Q: The target is 5-formyltetrahydrofolate cyclo-ligase from Sutterellaceae, and the sequence used may be one domain of it. The binder is a nanobody of 122 residues.
Target sequence: MFEKTFFRKECLKRRKRLDLKAQTKAIAAHIEYFFEQHPFEIVGFYVPIHNEIDLQPVLMKLKEKQAIKTLALPKISKGQMRYGVWVPGQDLVKDDAQVPAPRIITEVKPRCLLIPCLAIDGQGYRLGYGGGWYDRYLSQIDIELTIGVLSEDFVFGRFSHEPHDRPLSGWVCENGFTWVKPPRQ
Starting binder sequence: EVQLQASGGGFVQPGGSLRLSCAASGATSSNGVMGWFRQAPGKEREFVSAISTDDSGDHYYADSVKGRFTISRDNSKNTVYLQMNSLRAEDTATYYCAWGDFGEKVAEFKYWGQGTQVTVSS

Modelled complex:
Amino acid sequence: MFEKTFFRKECLKRRKRLDLKAQTKAIAAHIEYFFEQHPFEIVGFYVPIHNEIDLQPVLMKLKEKQAIKTLALPKISKGQMRYGVWVPGQDLVKDDAQVPAPRIITEVKPRCLLIPCLAIDGQGYRLGYGGGWYDRYLSQIDIELTIGVLSEDFVFGRFSHEPHDRPLSGWVCENGFTWVKPPRQ
Amino acid sequence: EVQLQASGGGFVQPGGSLRLSCAASGATSSNGVMGWFRQAPGKEREFVSAISTDDSGDHYYADSVKGRFTISRDNSKNTVYLQMNSLRAEDTATYYCAWGDFGEKVAEFKYWGQGTQVTVSS
Repeated sequence: MFEKTFFRKECLKRRKRLDLKAQTKAIAAHIEYFFEQHPFEIVGFYVPIHNEIDLQPVLMKLKEKQAIKTLALPKISKGQMRYGVWVPGQDLVKDDAQVPAPRIITEVKPRCLLIPCLAIDGQGYRLGYGGGWYDRYLSQIDIELTIGVLSEDFVFGRFSHEPHDRPLSGWVCENGFTWVKPPRQ
Repeated sequence: EVQLQASGGGFVQPGGSLRLSCAASGATSSNGVMGWFRQAPGKEREFVSAISTDDSGDHYYADSVKGRFTISRDNSKNTVYLQMNSLRAEDTATYYCAWGDFGEKVAEFKYWGQGTQVTVSS
């Protein structure tokens, strides 16, 4: 198996060099179709950094269509990650992990999370930036549906994971959704 | 298929230097990574260093060798070198070179050379 430090750096380098406009358009279309068929009250998403897939336009559209009632962003503060309501146009500030987040959060507990991935394997284990924030969050809270978001270029057969890591329900790439643990009904 | 030939091992006193070479042949690509690993008797194989096969030449080191070892490639991109300076007794191991390709969607070094022995002894 690839050593994790260099694997993260290689995946990040390769993603930063890609033009992901076509992939973003395709992923957005898959997400729009999915949530039209599977509405959720509260969906957690992310502010894209380091050339992550930008889902804000399609998620705003889904909110306007009432397929999603509330969008939420994670905030890392004082060793904890929590989700807070996102209000379009609000000022964002860097959290303790240097990721834009609401300055003051109204905490919510999303039942569905859209999670950025550097890579994902066929068992649903995510490669992140190494901070372990999503794995810790998922170990403490049972989330109905967790969906990795990335280009198919970073979907791998298998890579190493720690015993405490939590697999995602599946992922979405430009080719559509792949489920490890399918959504309920 | 990729074939790898490692060479340059030997006996050296503590504080000495050696330079290992790994020549790659076959279906190599610019979408890969070449790495060095080592295995001492009774221990698991451990990562030493890696270098990207693309034009960036990005390189990586295990903490135990950082500052002492330098990985590099020749202009043909088919040979990788490991310059080992300030060698210590704990660097004694069989050193293996390996090749992995991101295009195969397997997060592992699939192709391995035969080892070359490095012995650091007073």
What is this protein, and where does the nanobody sit on it?

A: It is an enzyme of folate metabolism. The modelled site joins one helix, with F6, F7, K9, E10, C11, K13, R14 and R17, to two loop stretches, M1-F2 and E152 to F159. So it offers a greasy patch of phenylalanines beside a strongly positive strip, with E10 as the acid among the bases. In the starting design, CDR2 handles the charged strip: D54 forms salt bridges with K13 and R17, and D58 pairs with K13 but lies near E10, a like charge. CDR3 covers the greasy part, with F102 against F2, F7 and F156 and F109 against F2, while K105 forms a salt bridge with E152. Numbering is sequential along each chain. The structures, and every gain, loss or tie described here, are computed estimates, not measurements.

Q: Start with N31->W/D54->W/V106->T, which touches CDR1, CDR2 and CDR3. Does this triple mutant weaken the predicted interaction between binder and target?

A: No, the interaction is predicted to tighten, by a large margin, and the mutant becomes the working design. N31 has only a hydrogen bond to the target's R14; W31 lies against C11, R14, F154 and F156. W54 gives up the salt bridges of D54 but covers K13, R14 and R17 and hydrogen-bonds to E10, while neighbouring D55 picks up a salt bridge with R17. Residue 106 has only marginal contact either way. The broad aromatic surface probably helps, though the three mutations aren't separated.

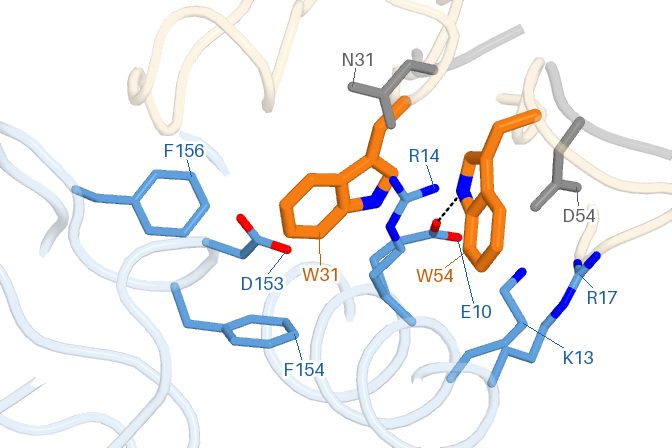
N31->W and D54->W near target residues E10, K13, R14, R17, F154 and F156; old side chains are gray, new ones orange, target residues blue. The close-ups each come from a single predicted structure, whose polar contacts are dashed; the text goes by what most predictions agree on, which may be fewer bonds.

Q: Next, E108->D, near the end of CDR3. Is predicted binding impaired by it?

A: Yes, badly impaired in the predictions, so the working design stays as it is. In the starting design E108 rests against the target's M1. D108 keeps the negative charge on a shorter side chain, and the model no longer settles on a reliable placement. The shorter reach may matter, but one contact with M1 hardly explains so large a loss.

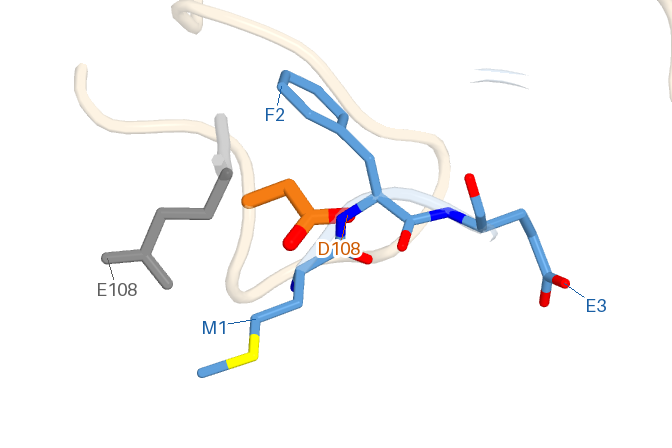
E108->D laid onto the earlier design's pose, near target residues M1, F2 and E3.

Q: Is the W54->Q/D58->E/A107->S mutant, two changes in CDR2 and one in CDR3, worth pursuing for binding?

A: No, it is predicted to bind far worse, and it is dropped. W54 covers K13, R14 and R17, D58 sits close to the like-charged E10, and A107 packs on F7 and F159 and shares a backbone hydrogen bond with F2. With all three changed, the binder has no dependable modelled position, so there are no new contacts to compare. Q54 lacks the aromatic surface of tryptophan, a possible reason, but the blame can't be divided.

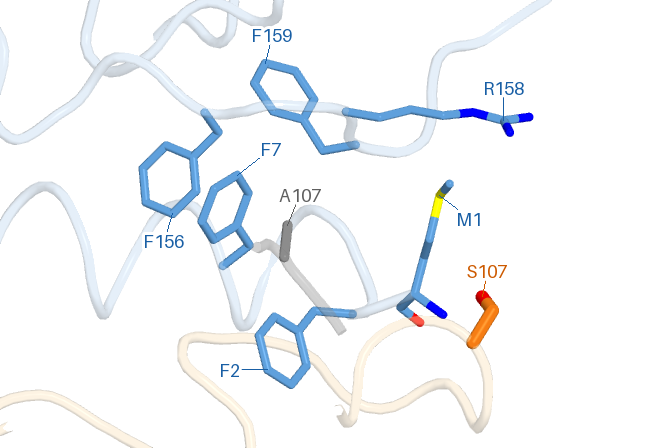
A107->S laid onto the earlier design's pose, near target residues M1, F2, F7, F156, R158 and F159.

Q: Now W54->D alone, which puts the starting residue back at that CDR2 position. Does it weaken the predicted interaction?

A: No, the interaction is predicted to tighten, plainly though not dramatically, and D54 enters the working design. The packing of W54 on K13, R14 and R17 goes, along with its hydrogen bond to E10. In return D54 forms salt bridges with K13 and R17, and S56 regains a hydrogen bond to K13. Opposite charges are a likely reason for the gain, despite D54 lying near the acidic E10.

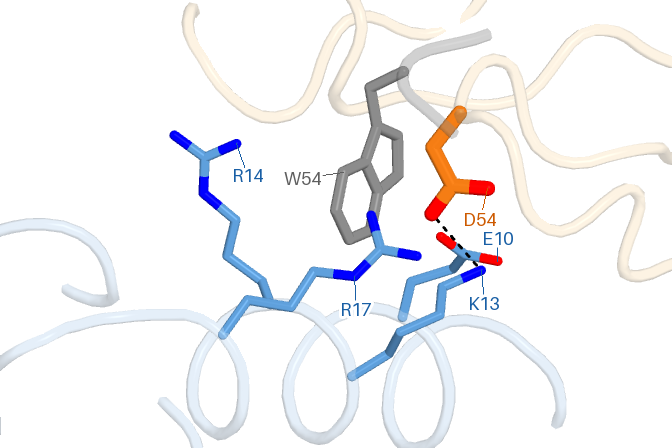
W54->D near target residues E10, K13, R14 and R17.

Q: Is predicted binding impaired by D54->G/F102->L/A107->P, one mutation in CDR2 and two in CDR3?

A: Yes, it is expected to be impaired, and the working design is unchanged. G54 has no side chain to replace the salt bridges with K13 and R17, and it makes no steady contact. L102 touches F2 and F156 but loses F7 and E10. P107 actually gains neighbours, reaching M1, F2, F7 and F156. The lost charge pairs are a plausible cause, but the three mutations are tested only together.

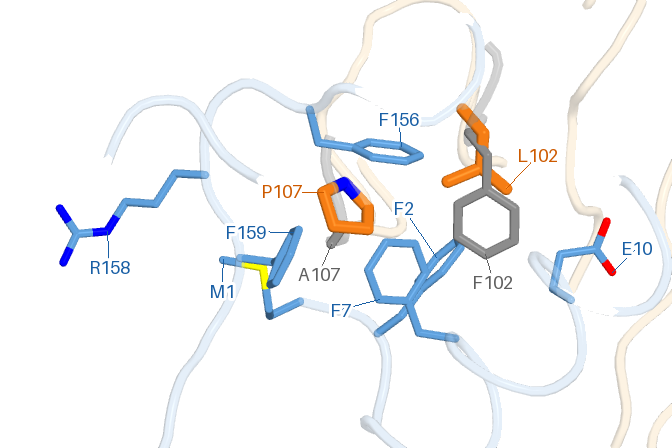
F102->L and A107->P near target residues M1, F2, F7, E10, F156, R158 and F159.

Q: Is the W31->N/T106->N/A107->P mutant worth pursuing for binding? It restores the starting residue in CDR1 and changes two CDR3 positions.

A: No, the predictions put it far behind, so W31, T106 and A107 all remain. W31 lies across C11, R14, F154 and F156, T106 just reaches F156, and A107 packs on F7 and F159. The mutant yields no trustworthy pose. Losing the large aromatic surface at 31 may well contribute, but neither CDR3 mutation can be cleared.

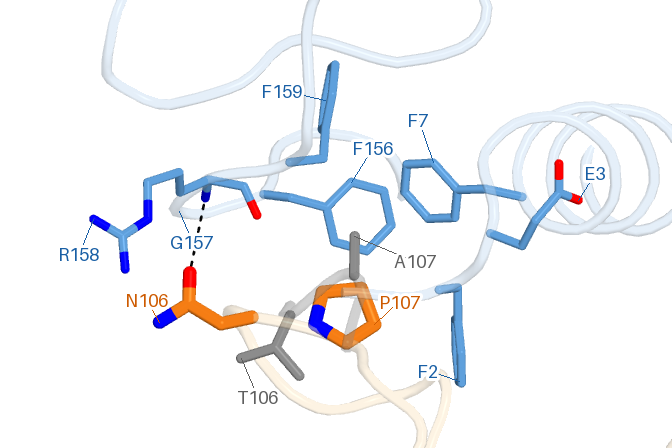
T106->N and A107->P near target residues F2, E3, F7, F156, G157, R158 and F159.

Q: Does S56->Q/F102->R/E108->Y, with one change in CDR2 and two in CDR3, weaken the predicted interaction?

A: Yes, it is predicted to weaken it severely, and nothing is carried forward. S56 packs on K13 and hydrogen-bonds to it; F102 sits among F7, E10 and F156; E108 has no steady contact in this working design. Again the modelled complex is too uncertain to read new contacts from. R102 would put a charge where an aromatic ring meets phenylalanines, a poor match on the face of it, but the mutations aren't tested singly.

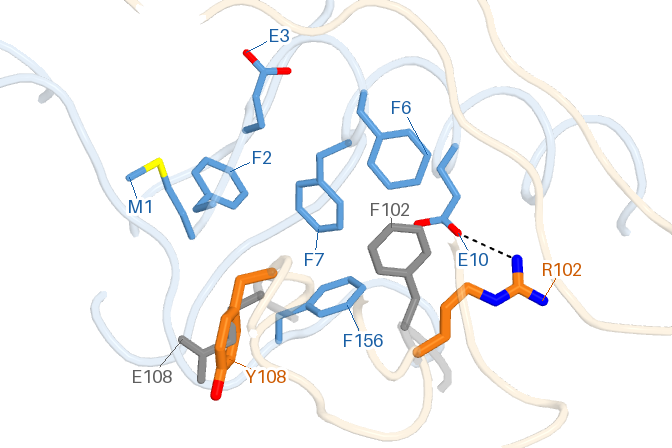
F102->R and E108->Y near target residues M1, F2, E3, F6, F7, E10 and F156.

Q: Is predicted binding impaired by the single CDR2 mutation D58->T?

A: Yes, strongly impaired by the model's reckoning, and D58 stays. D58 has a mixed role, with a salt bridge to K13 but a like charge close by in E10. T58 relieves that clash yet only packs on K13, and the S56 hydrogen bond to K13 disappears too. New contacts elsewhere, such as W31 hydrogen-bonding to E10, don't compensate. In this setting, the lost charge pair probably costs more than the relief brings.

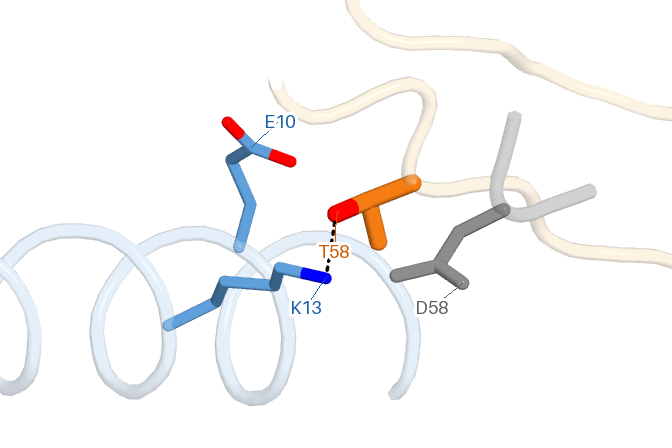
D58->T near target residues E10 and K13.

Q: The same mutation returns in company: D54->W/D58->T/G100->L, two in CDR2 and one in CDR3. Is this mutant worth pursuing for binding?

A: Yes, it is predicted to bind better, by a clear step, and it becomes the working design. W54 again covers K13, R14 and R17 and hydrogen-bonds to E10. T58 now packs on K9 and K13 and also hydrogen-bonds to K13, while L100 packs on F2, where G100 had no steady contact. These contacts may make up for the two lost acids. Both D58->T and tryptophan at 54 compare poorly in earlier single changes, so their value seems to depend on their surroundings; how much L100 adds is unknown.

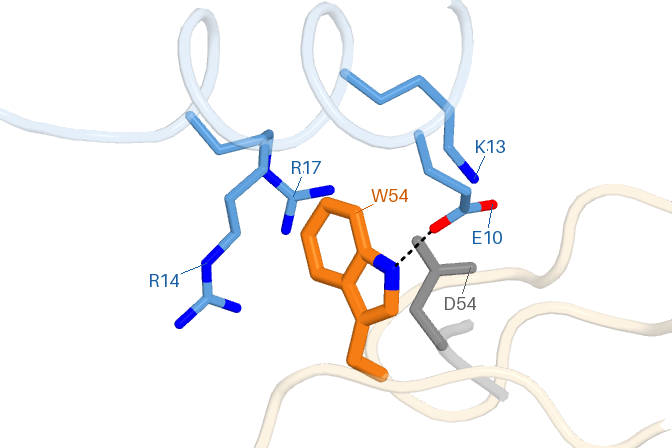
D54->W near target residues E10, K13, R14 and R17.

Q: Does T106->E, in CDR3, weaken the predicted interaction?

A: Yes, it is predicted to weaken it, and T106 is kept. Both residues make only slight contact with the target's F156, but around E106 several contacts with F2 are lost, from V33, Y60 and L100. V33 and F109 turn to F6 instead. A negative charge beside an aromatic ring may be unwelcome, though the direct contacts explain little.

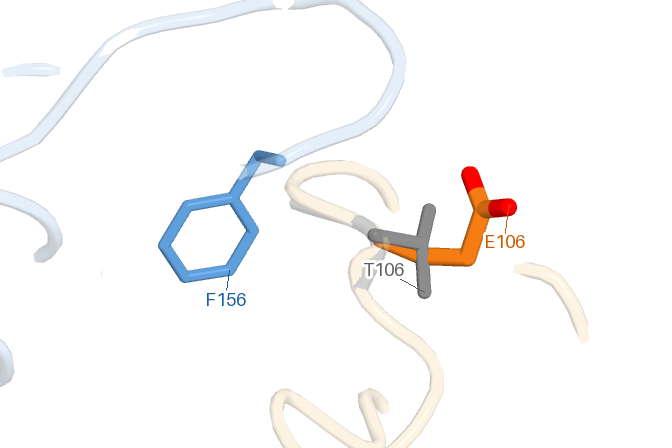
T106->E near target residue F156.

Q: Is predicted binding impaired by F109->S, late in CDR3?

A: Yes, heavily impaired according to the model, so F109 stays. F109 packs on the target's F2; S109 has no steady contact, and the whole pose shifts. V33 and Y60 also lose F2, and S52 loses its hydrogen bond to K13. A small polar side chain can't replace the greasy surface of phenylalanine, which probably starts the trouble.

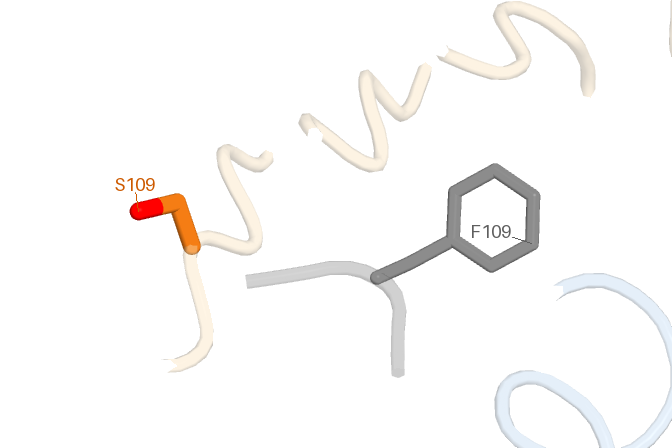
F109->S, with the old binder laid onto the new pose; no target residue is close enough to be drawn.

Q: Is the S52->K/L100->Y/F102->Y mutant, one change in CDR2 and two in CDR3, worth pursuing for binding?

A: No, it is expected to bind far worse, and the working design stands. S52 hydrogen-bonds to both E10 and K13, L100 packs on F2, and F102 touches F2, F7, E10 and F156. The mutant's placement can't be modelled with confidence. K52 would bring a positive charge towards K13, a possible source of repulsion, but the two tyrosines may share the blame.

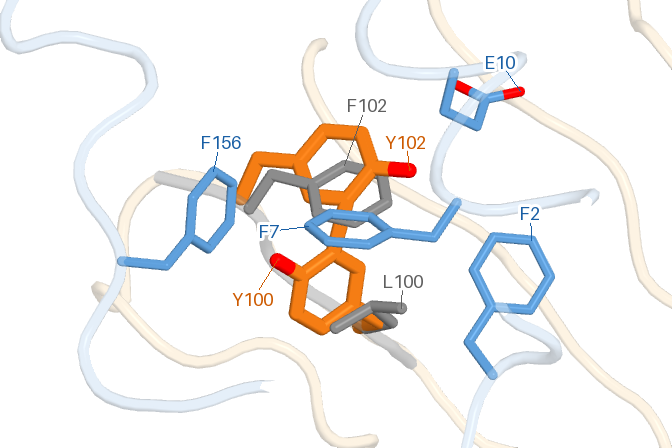
L100->Y and F102->Y laid onto the earlier design's pose, near target residues F2, F7, E10 and F156.

Q: Does S30->D, in CDR1, weaken the predicted interaction?

A: No, the interaction is predicted to be essentially unaffected, and S30 is retained. The backbone of residue 30 hydrogen-bonds to R14 in both cases, and D30 adds a salt bridge with R14. Meanwhile E108 loses its packing on M1. The extra charge pair suits a basic residue, yet it brings no predicted benefit, and the contacts don't settle why.

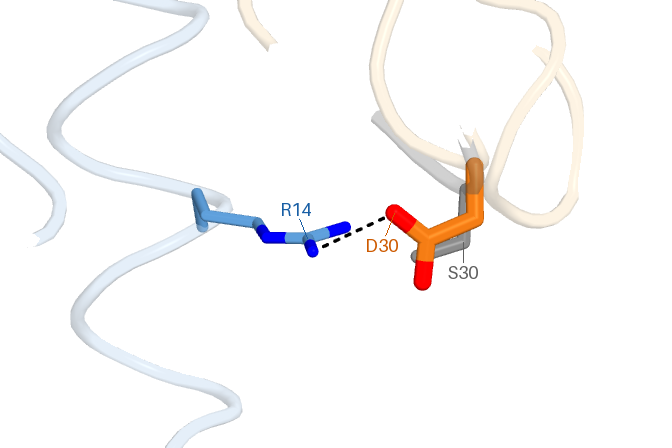
S30->D near target residue R14.

Q: Back to position 109, with F109->Y. Is predicted binding impaired?

A: No, it is preserved in the predictions, with no gain that would displace F109. Y109 packs on F2 just as F109 does. Keeping the aromatic ring is probably what matters, and the added hydroxyl appears to be tolerated.

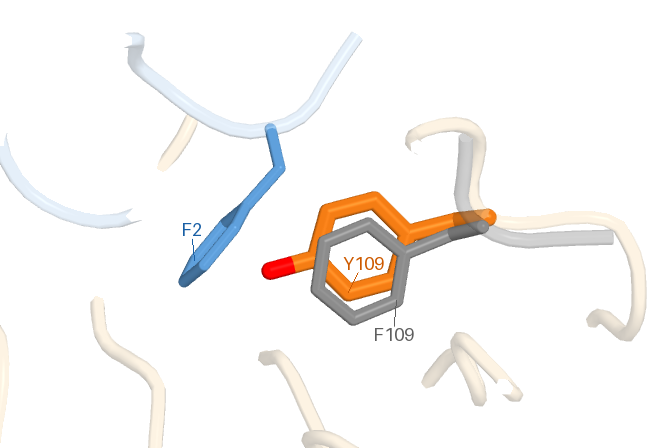
F109->Y near target residue F2.

Q: And F109->V, which is greasy but not aromatic: is that mutant worth pursuing for binding?

A: No, it is predicted to bind worse, though the loss is smaller than with serine, and F109 remains. V109 has no steady contact with the target, and V33 and Y60 lose F2 as well. New contacts from W31 to E10, F47 to E3 and K105 to D153 don't make up for this. Valine is probably too small to replace the ring.

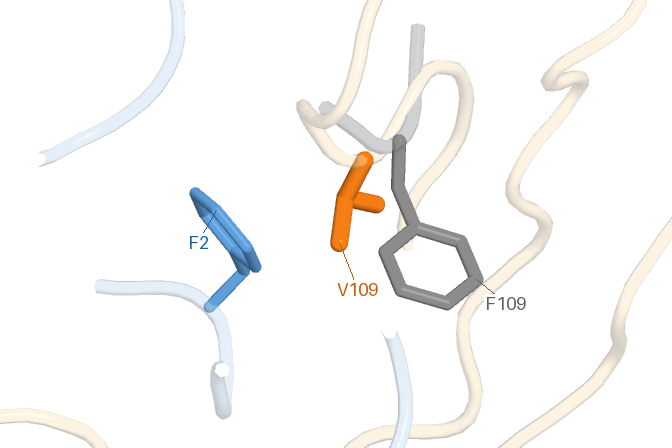
F109->V near target residue F2.

Q: Which design stands at the end?

A: The one carrying N31->W, D54->W, D58->T, G100->L and V106->T relative to the start. It is predicted to bind far better than the starting design, with a confidently modelled interface.
Final binder sequence: EVQLQASGGGFVQPGGSLRLSCAASGATSSWGVMGWFRQAPGKEREFVSAISTWDSGTHYYADSVKGRFTISRDNSKNTVYLQMNSLRAEDTATYYCAWLDFGEKTAEFKYWGQGTQVTVSS

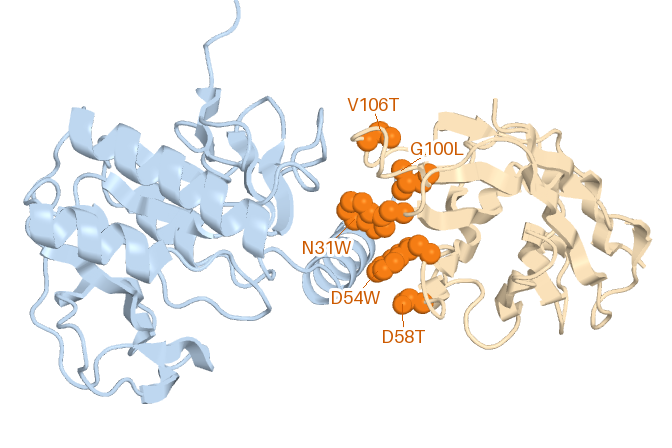
The whole final complex, with the target pale blue, the binder pale orange and the side chains that differ from the start as orange spheres.

Q: So what does this target want from a binder?

A: The predictions favor aromatic surface against the phenylalanines and a careful match to the charged helix. Position 109 is the clearest case: phenylalanine and tyrosine serve equally against F2, valine is worse and serine much worse. W31 is favored across C11, R14, F154 and F156, and F102 among F2, F7 and F156, but both rest on mutations tested in groups.

In CDR2, positions 54 and 58 are best chosen together. Aspartate at 54 suits K13 and R17 while D58 is present; tryptophan at 54 does well alongside T58 and L100. Glycine or glutamine at 54 appears only in losing groups. S52, bonded to E10 and K13, is best left small and polar, since lysine appears only in a failed group. K105 pairs with E152 and is worth keeping, though it is never tested.

In CDR3, the predictions advise against shortening E108 to aspartate or placing glutamate at 106. They also give no support for replacing A107, though its proline and serine variants always come with other changes. Finally, an extra salt bridge isn't automatically a gain, as S30->D shows.